# Exploring a minibinder for a peptidase M15A domain

The target is the Peptidase M15A C-terminal domain-containing protein from Candidatus Zymogenus saltonus.

Target sequence: MGNMTEDDWKRVKYFTSNEGWGDPFRMDRELIFLMDTLRGLFHHPFVIHCGYQRRPEKPKSQHNFGRAADFHIEGISFRDAVDLMLAFIGPPPRGLGAADNIGLGIYPHWNNPGFHLDTRGERARWGAVNENGRQIYVSFAAAYDKIGG

Starting binder sequence: MLNYKEKQKKFKEEYLDDFKDYVKAFLESEDHSESTKKELKDLFIKIKNGGLDKEEYIRLSKLVEKIAIHFPDDDTMSEIYNLLKIKSLSDLN

Predicted complex (target, then binder):
């Protein structure tokens, strides 16, 4: 697969290379086309917070390799967005059958509650919540329970 | 230039309470085998209540890497991984 090219960006329907990807030509092709497909299924805009970003102190971060994006989805409640995301990555016919190959983190306490999505090639689910003014990492279920609270 | 005993001491002093939260979240996840979860739980209890010998430290450092892979963008978990990882044989002296 590999990194996005100029010709690859021409084939993307719902995003452009000039969004918050960092270096759009270091973005993983699998991730970008997954996000493009998901964007089409949602029918709501995705706002990209970051993509490729060197994080030398975090050597396991998928952002180092352009395989991750942080974003939020406009025009829909975060609870509905999470429920639909799980459905759309889940089994056919409703979903893409992608769930076992991706990392998905939910962040209900960002200023714009949102997602981390990555194409790591294995399943990981988590969340992060704000407790006493600090972001702490928790299980997906624990973060889901904090949506709206 | 900390060896594994000194790294354990620093870890217990600075990170043990934070690490408890990562252990809890890791154990609650469906992404890991029951044997991996049991090993993590046993080693966490042992380091909390005393300390790890060289072989136990090696096993914990591998599990810490798995946790850092699971939460790869978390500042504190990355600090724990960077502290506890084995870079050279001198770490085990």

Every structure here, and every verdict on whether binding rises, falls or holds, is computed rather than measured.

## 1. His70Ala

Q: My budget covers only mutants predicted to bind better. Does the binder swap His70Ala qualify?

A: It doesn't; predicted binding drops sharply. In the baseline, here the starting design, His70 of helix 3 rests against target Ala124 and hydrogen-bonds to the target's Arg125 backbone. Alanine cannot form that side-chain bond, which may be why no reliable complex emerges.

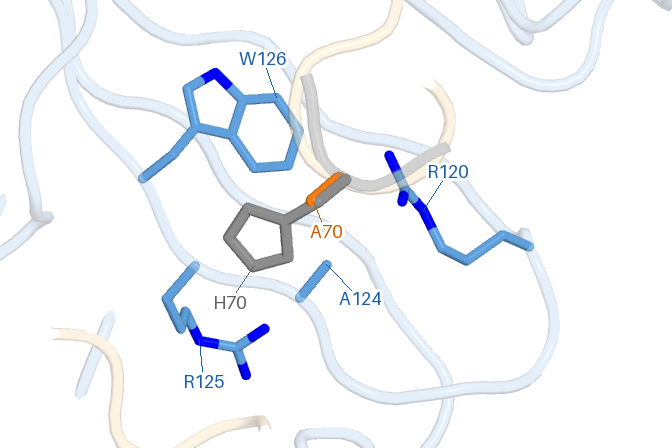
His70Ala, with the old side chain gray, the new one orange, and target Arg120, Ala124, Arg125 and Trp126 blue. Dashes in these pictures mark polar contacts in a single prediction; the text goes by what most predictions agree on, which may be fewer bonds.

## 2. Pro72Leu

Q: Would Pro72Leu tighten or loosen the modelled grip?

A: Loosen it greatly. Pro72, in the loop between binder helices 3 and 4, lies against target Lys60 and Ser61. The mutant has no convincing placement, perhaps because leucine is too bulky here.

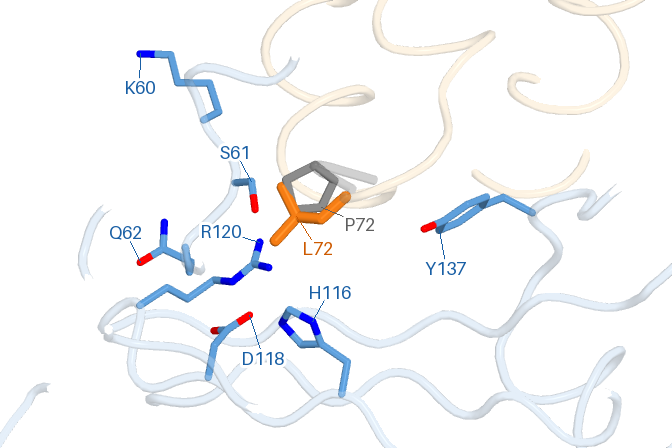
Pro72Leu near target Lys60, Ser61 and His116.

## 3. Glu65Gln + Asp73Glu

Q: Could you check whether Glu65Gln + Asp73Glu gives the target a stronger predicted partner?

A: No, a far weaker one, with uncertain docking. Glu65 in helix 3 forms a salt bridge with target Lys60. Loop residue Asp73 bridges to target Arg55 and hydrogen-bonds to Ser61, His116 and, through backbone, Lys58. Either removing the first charge or lengthening the second side chain could be responsible.

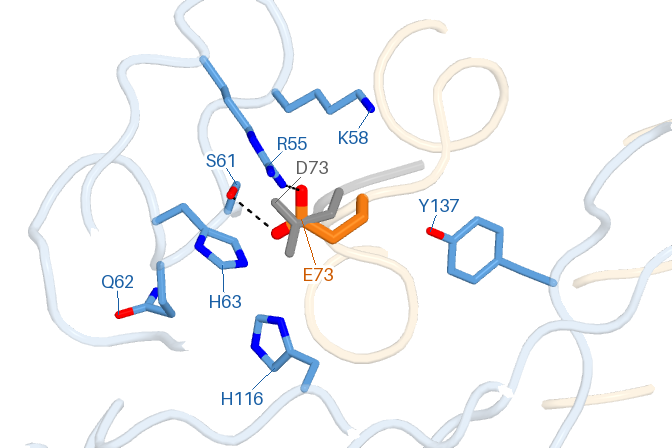
Asp73Glu among target Arg55, Lys58, Ser61 and His116.

## 4. Asp31Asn

Q: Does Asp31Asn earn a place in my budget?

A: It doesn't; expected binding falls steeply, leaving no dependable complex. Loop residue Asp31 touches target Arg123 and Ala124, forming a salt bridge with Arg123 and a hydrogen bond to the Arg125 backbone. Asparagine is similar in size but neutral, so the charge probably matters.

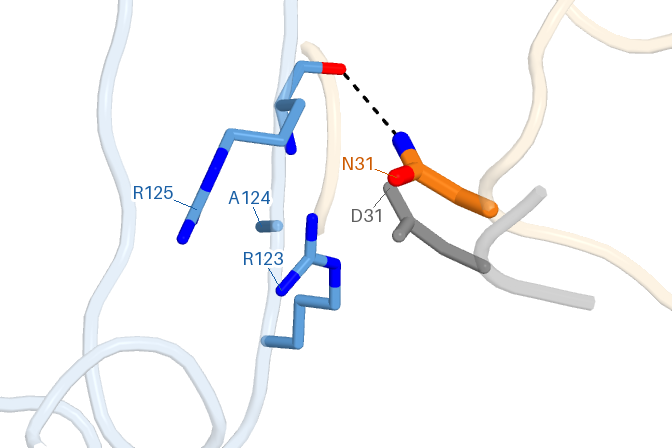
Asp31Asn beside target Arg123, Ala124 and Arg125.

## 5. Asp21Met + Glu28Leu

Q: Would Asp21Met + Glu28Leu tighten or loosen the predicted hold?

A: Loosen it, and the docking becomes uncertain. In helix 1, Asp21 has no lasting target contact, while Glu28 hydrogen-bonds to target Ser139, which leucine's side chain cannot do. Both swaps trade an acid for a hydrophobic group, and their effects cannot be separated.

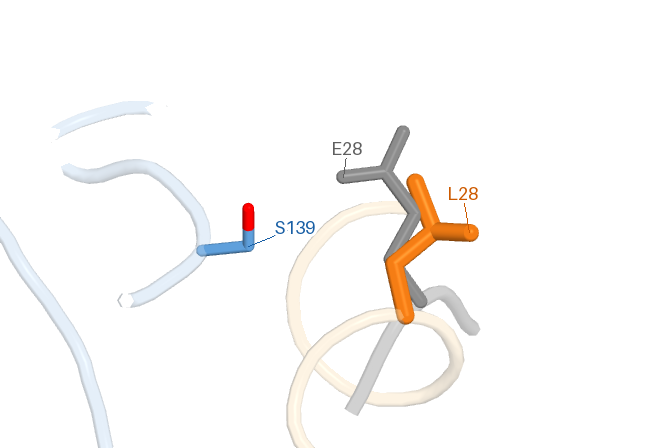
Glu28Leu beside target Ser139.

## 6. Lys20Gly + Ile67Val

Q: Is Lys20Gly + Ile67Val expected to make a stronger partner than the baseline?

A: Yes, a stronger one, and it becomes the baseline. Neither position 20 in helix 1 nor 67 in helix 3 steadily touches the target, before or after. Contacts don't explain the gain, and neither swap can claim it alone.

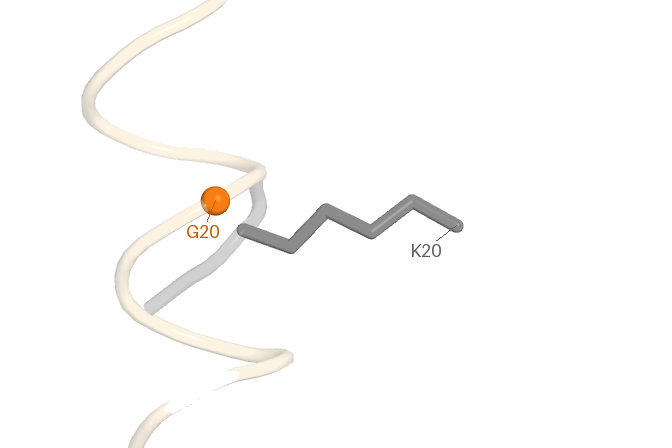
Lys20Gly, with no target residue close enough to draw.

## 7. Ala68Pro

Q: I can fund only predicted improvements. Does Ala68Pro qualify?

A: It doesn't; modelled binding plunges, with no credible placement. Ala68 only grazes target Lys60, so there is little contact to lose. More likely, proline, lacking a backbone amide hydrogen, distorts helix 3 just before the binding loop.

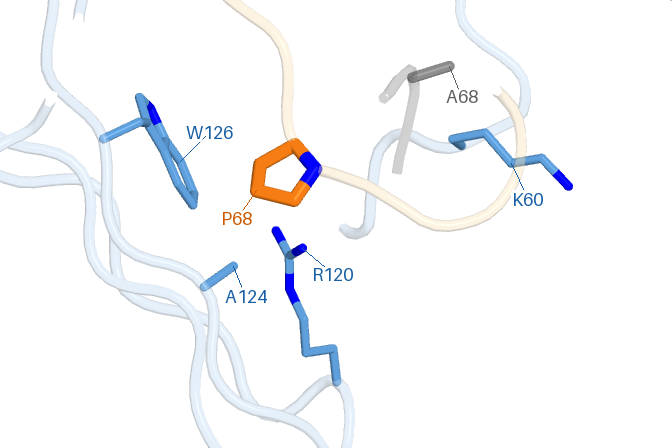
Ala68Pro laid onto the earlier design's pose, near target Lys60, Arg120, Ala124 and Trp126.

## 8. Ile69Gln

Q: Would Ile69Gln tighten or loosen the computed grip?

A: Neither, likely, so Ile69 stays. Both side chains lean from helix 3 against target Lys60, and the backbone hydrogen bond to target Arg120 persists, which may explain the tolerance. Binder Tyr22 also gains contact with target Tyr137, without evident benefit.

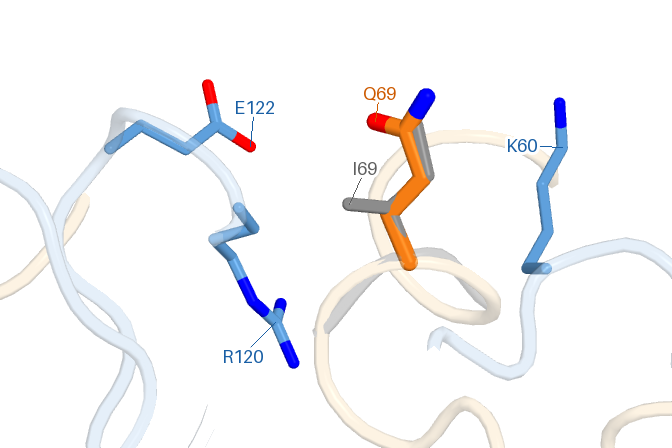
Ile69Gln near target Lys60, Arg120 and Glu122.

## 9. Asp74Ser

Q: Could you check whether Asp74Ser makes a stronger predicted partner?

A: Yes, a far stronger one, now the baseline. Loop position 74 meets target Tyr137 before and after. Binder Tyr22 reaches that ring too, but did so in the previous mutant without helping. Possibly a small neutral side chain suits the aromatic neighbor better than a charge that is costly to shield from water.

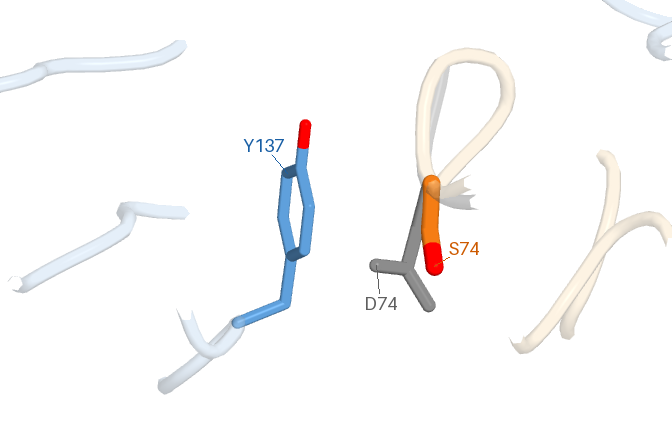
Asp74Ser beside target Tyr137.

## 10. Asp31Phe + Asp73Ala

Q: Does Asp31Phe + Asp73Ala make the cut for funding?

A: It doesn't; predicted binding collapses and the docking is unreliable. The swaps remove the acids that pair with target Arg123 and Arg55. Alanine also cannot replace Asp73's side-chain hydrogen bonds in the target's Ser61 and His116 region. Losing Asp31's charge was already damaging alone, so Asp73's share is unknown.

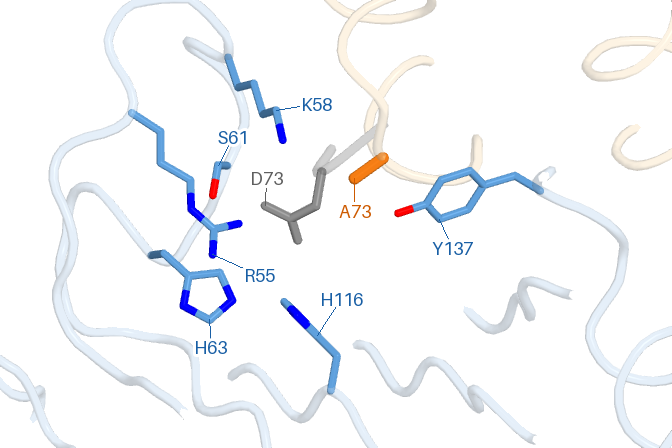
Asp73Ala laid onto the earlier design's pose, among target Arg55, Lys58, Ser61 and His116.

## 11. Phe71Leu

Q: Would Phe71Leu tighten or loosen the expected hold?

A: Loosen it severely, leaving no trustworthy complex. Phe71 in the binding loop nestles against target Trp126 and Tyr137. Leucine is still hydrophobic, so these aromatic neighbors seem to need the broad, flat ring.

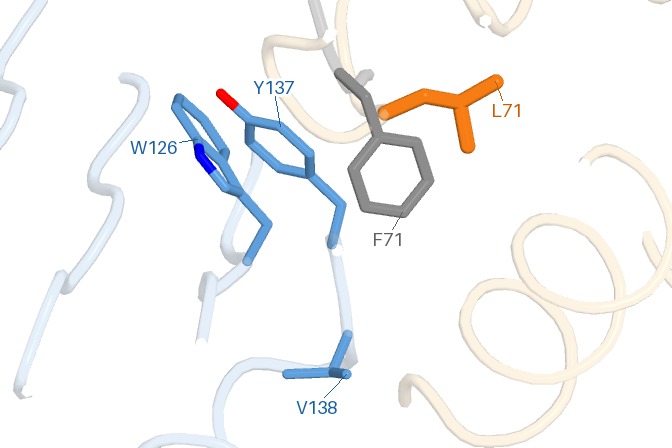
Phe71Leu laid onto the earlier design's pose, near target Trp126, Tyr137 and Val138.

## 12. His70Trp + Ser78Gln

Q: Does His70Trp + Ser78Gln offer the target a stronger modelled partner?

A: No, a much weaker one, without a settled position. Tryptophan may be too large to reproduce His70's bond to the target's Arg125 backbone. Glutamine may crowd target Lys58, which Ser78 touches from helix 4. Either could account for the loss.

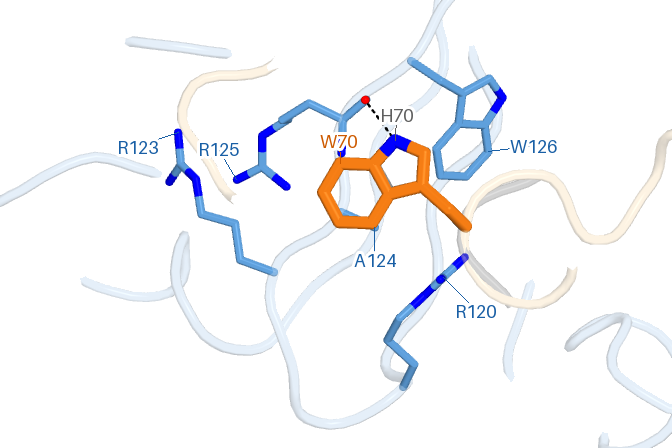
His70Trp near target Arg123, Ala124, Arg125 and Trp126.

## 13. Pro72Gly

Q: With money only for predicted gains, does Pro72Gly qualify?

A: It qualifies; computed binding goes up, and this becomes the baseline. Proline sat against target Lys60, whereas glycine only brushes Lys58, Lys60 and Ser61. Binder Asn82 gains contact with target Pro59. Given leucine's result, less bulk or more flexibility here may let the loop settle.

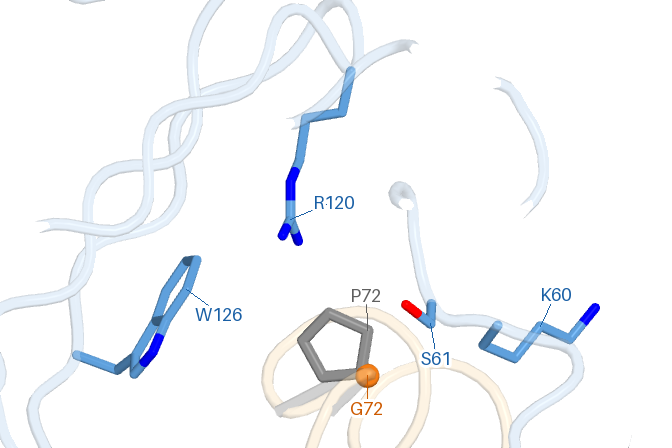
Pro72Gly near target Lys60, Ser61, Arg120 and Trp126.

## 14. Ala25Tyr + His70Asp

Q: Would Ala25Tyr + His70Asp tighten or loosen the predicted grip?

A: Loosen it drastically, with no believable docking. Tyrosine adds bulk in helix 1 where Ala25 meets target Val138. Aspartate loses histidine's ring against target Ala124 and perhaps its bond to Arg125. Earlier results make position 70 the suspect, though tyrosine may contribute.

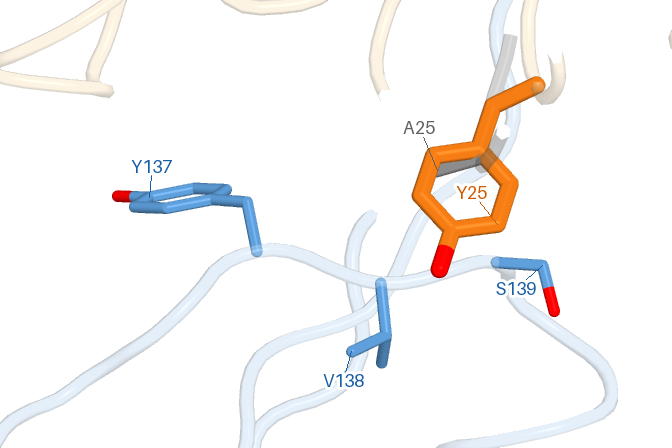
Ala25Tyr beside target Tyr137, Val138 and Ser139.

## 15. Ala25Leu

Q: Could you check whether Ala25Leu yields a stronger predicted partner?

A: No, a roughly equivalent one, so Ala25 stays. Leucine keeps the contact with target Val138 and reaches Ser139, while binder Glu28 loses its hydrogen bond to that serine. The changes may cancel, or both may matter little.

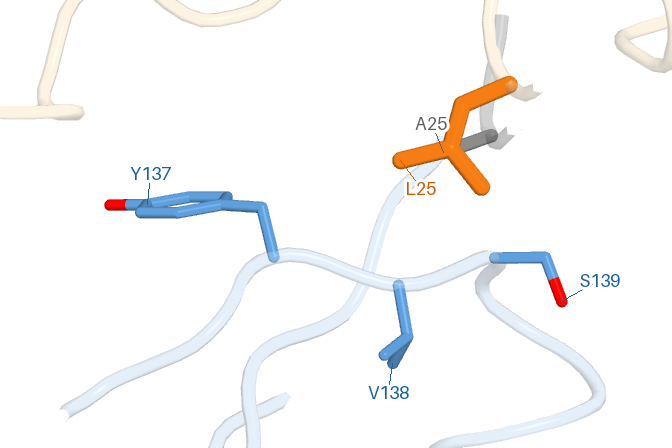
Ala25Leu beside target Tyr137, Val138 and Ser139.

## 16. Ala25Gly

Q: Does Ala25Gly qualify for my improvements-only budget?

A: It doesn't; predicted binding is about flat, and the baseline stands. Glycine gives up the contact with target Val138 and only skims Ser139, suggesting that this contact contributes little.

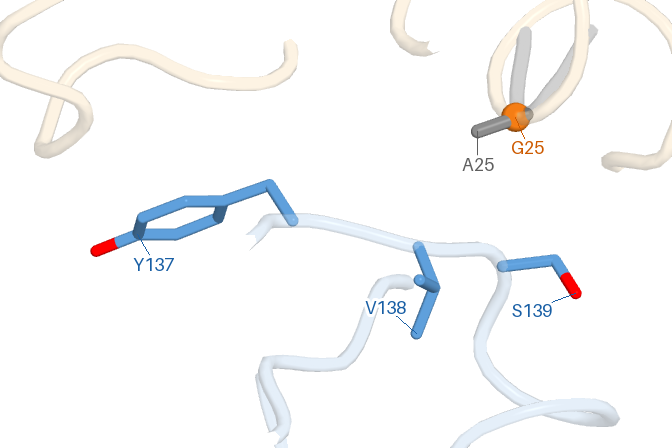
Ala25Gly beside target Tyr137, Val138 and Ser139.

## The resulting design

The best design carries Lys20Gly + Ile67Val + Pro72Gly + Asp74Ser. It is predicted to bind far better than the start, with a confidently modelled interface.

Final binder sequence: MLNYKEKQKKFKEEYLDDFGDYVKAFLESEDHSESTKKELKDLFIKIKNGGLDKEEYIRLSKLVEKVAIHFGDSDTMSEIYNLLKIKSLSDLN

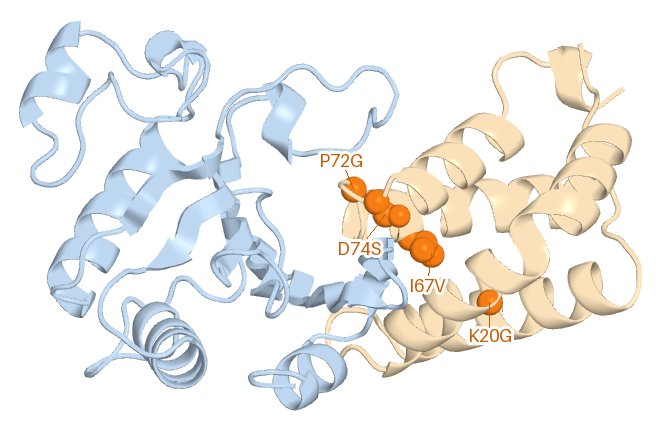
The final complex, with the target pale blue, the binder pale orange and the changed side chains as orange spheres.

## What this target wants

The predictions favor three binder anchors, each supported by a single swap: acidic Asp31 at target Arg123, His70 bonding to the target's Arg125 backbone, and aromatic Phe71 against target Trp126 and Tyr137.

They also favor keeping the binder's Glu65, Asp73 and Asp75 opposite target Lys60, Arg55 and Lys58, respectively, though none was tested alone. Binder Ser78, Tyr81 and Asn82 complete the contact with the target's Glu57 to Lys60 loop.

Within the binding loop, small side chains fare best at 72 (glycine) and 74 (neutral serine). Gly20 and Val67 help as a pair, for unclear reasons. Binder position 25 accepts glycine, alanine or leucine, and 69 accepts isoleucine or glutamine. The predictions argue against replacing the anchors, even conservatively, and against bulk at 72 or proline at 68.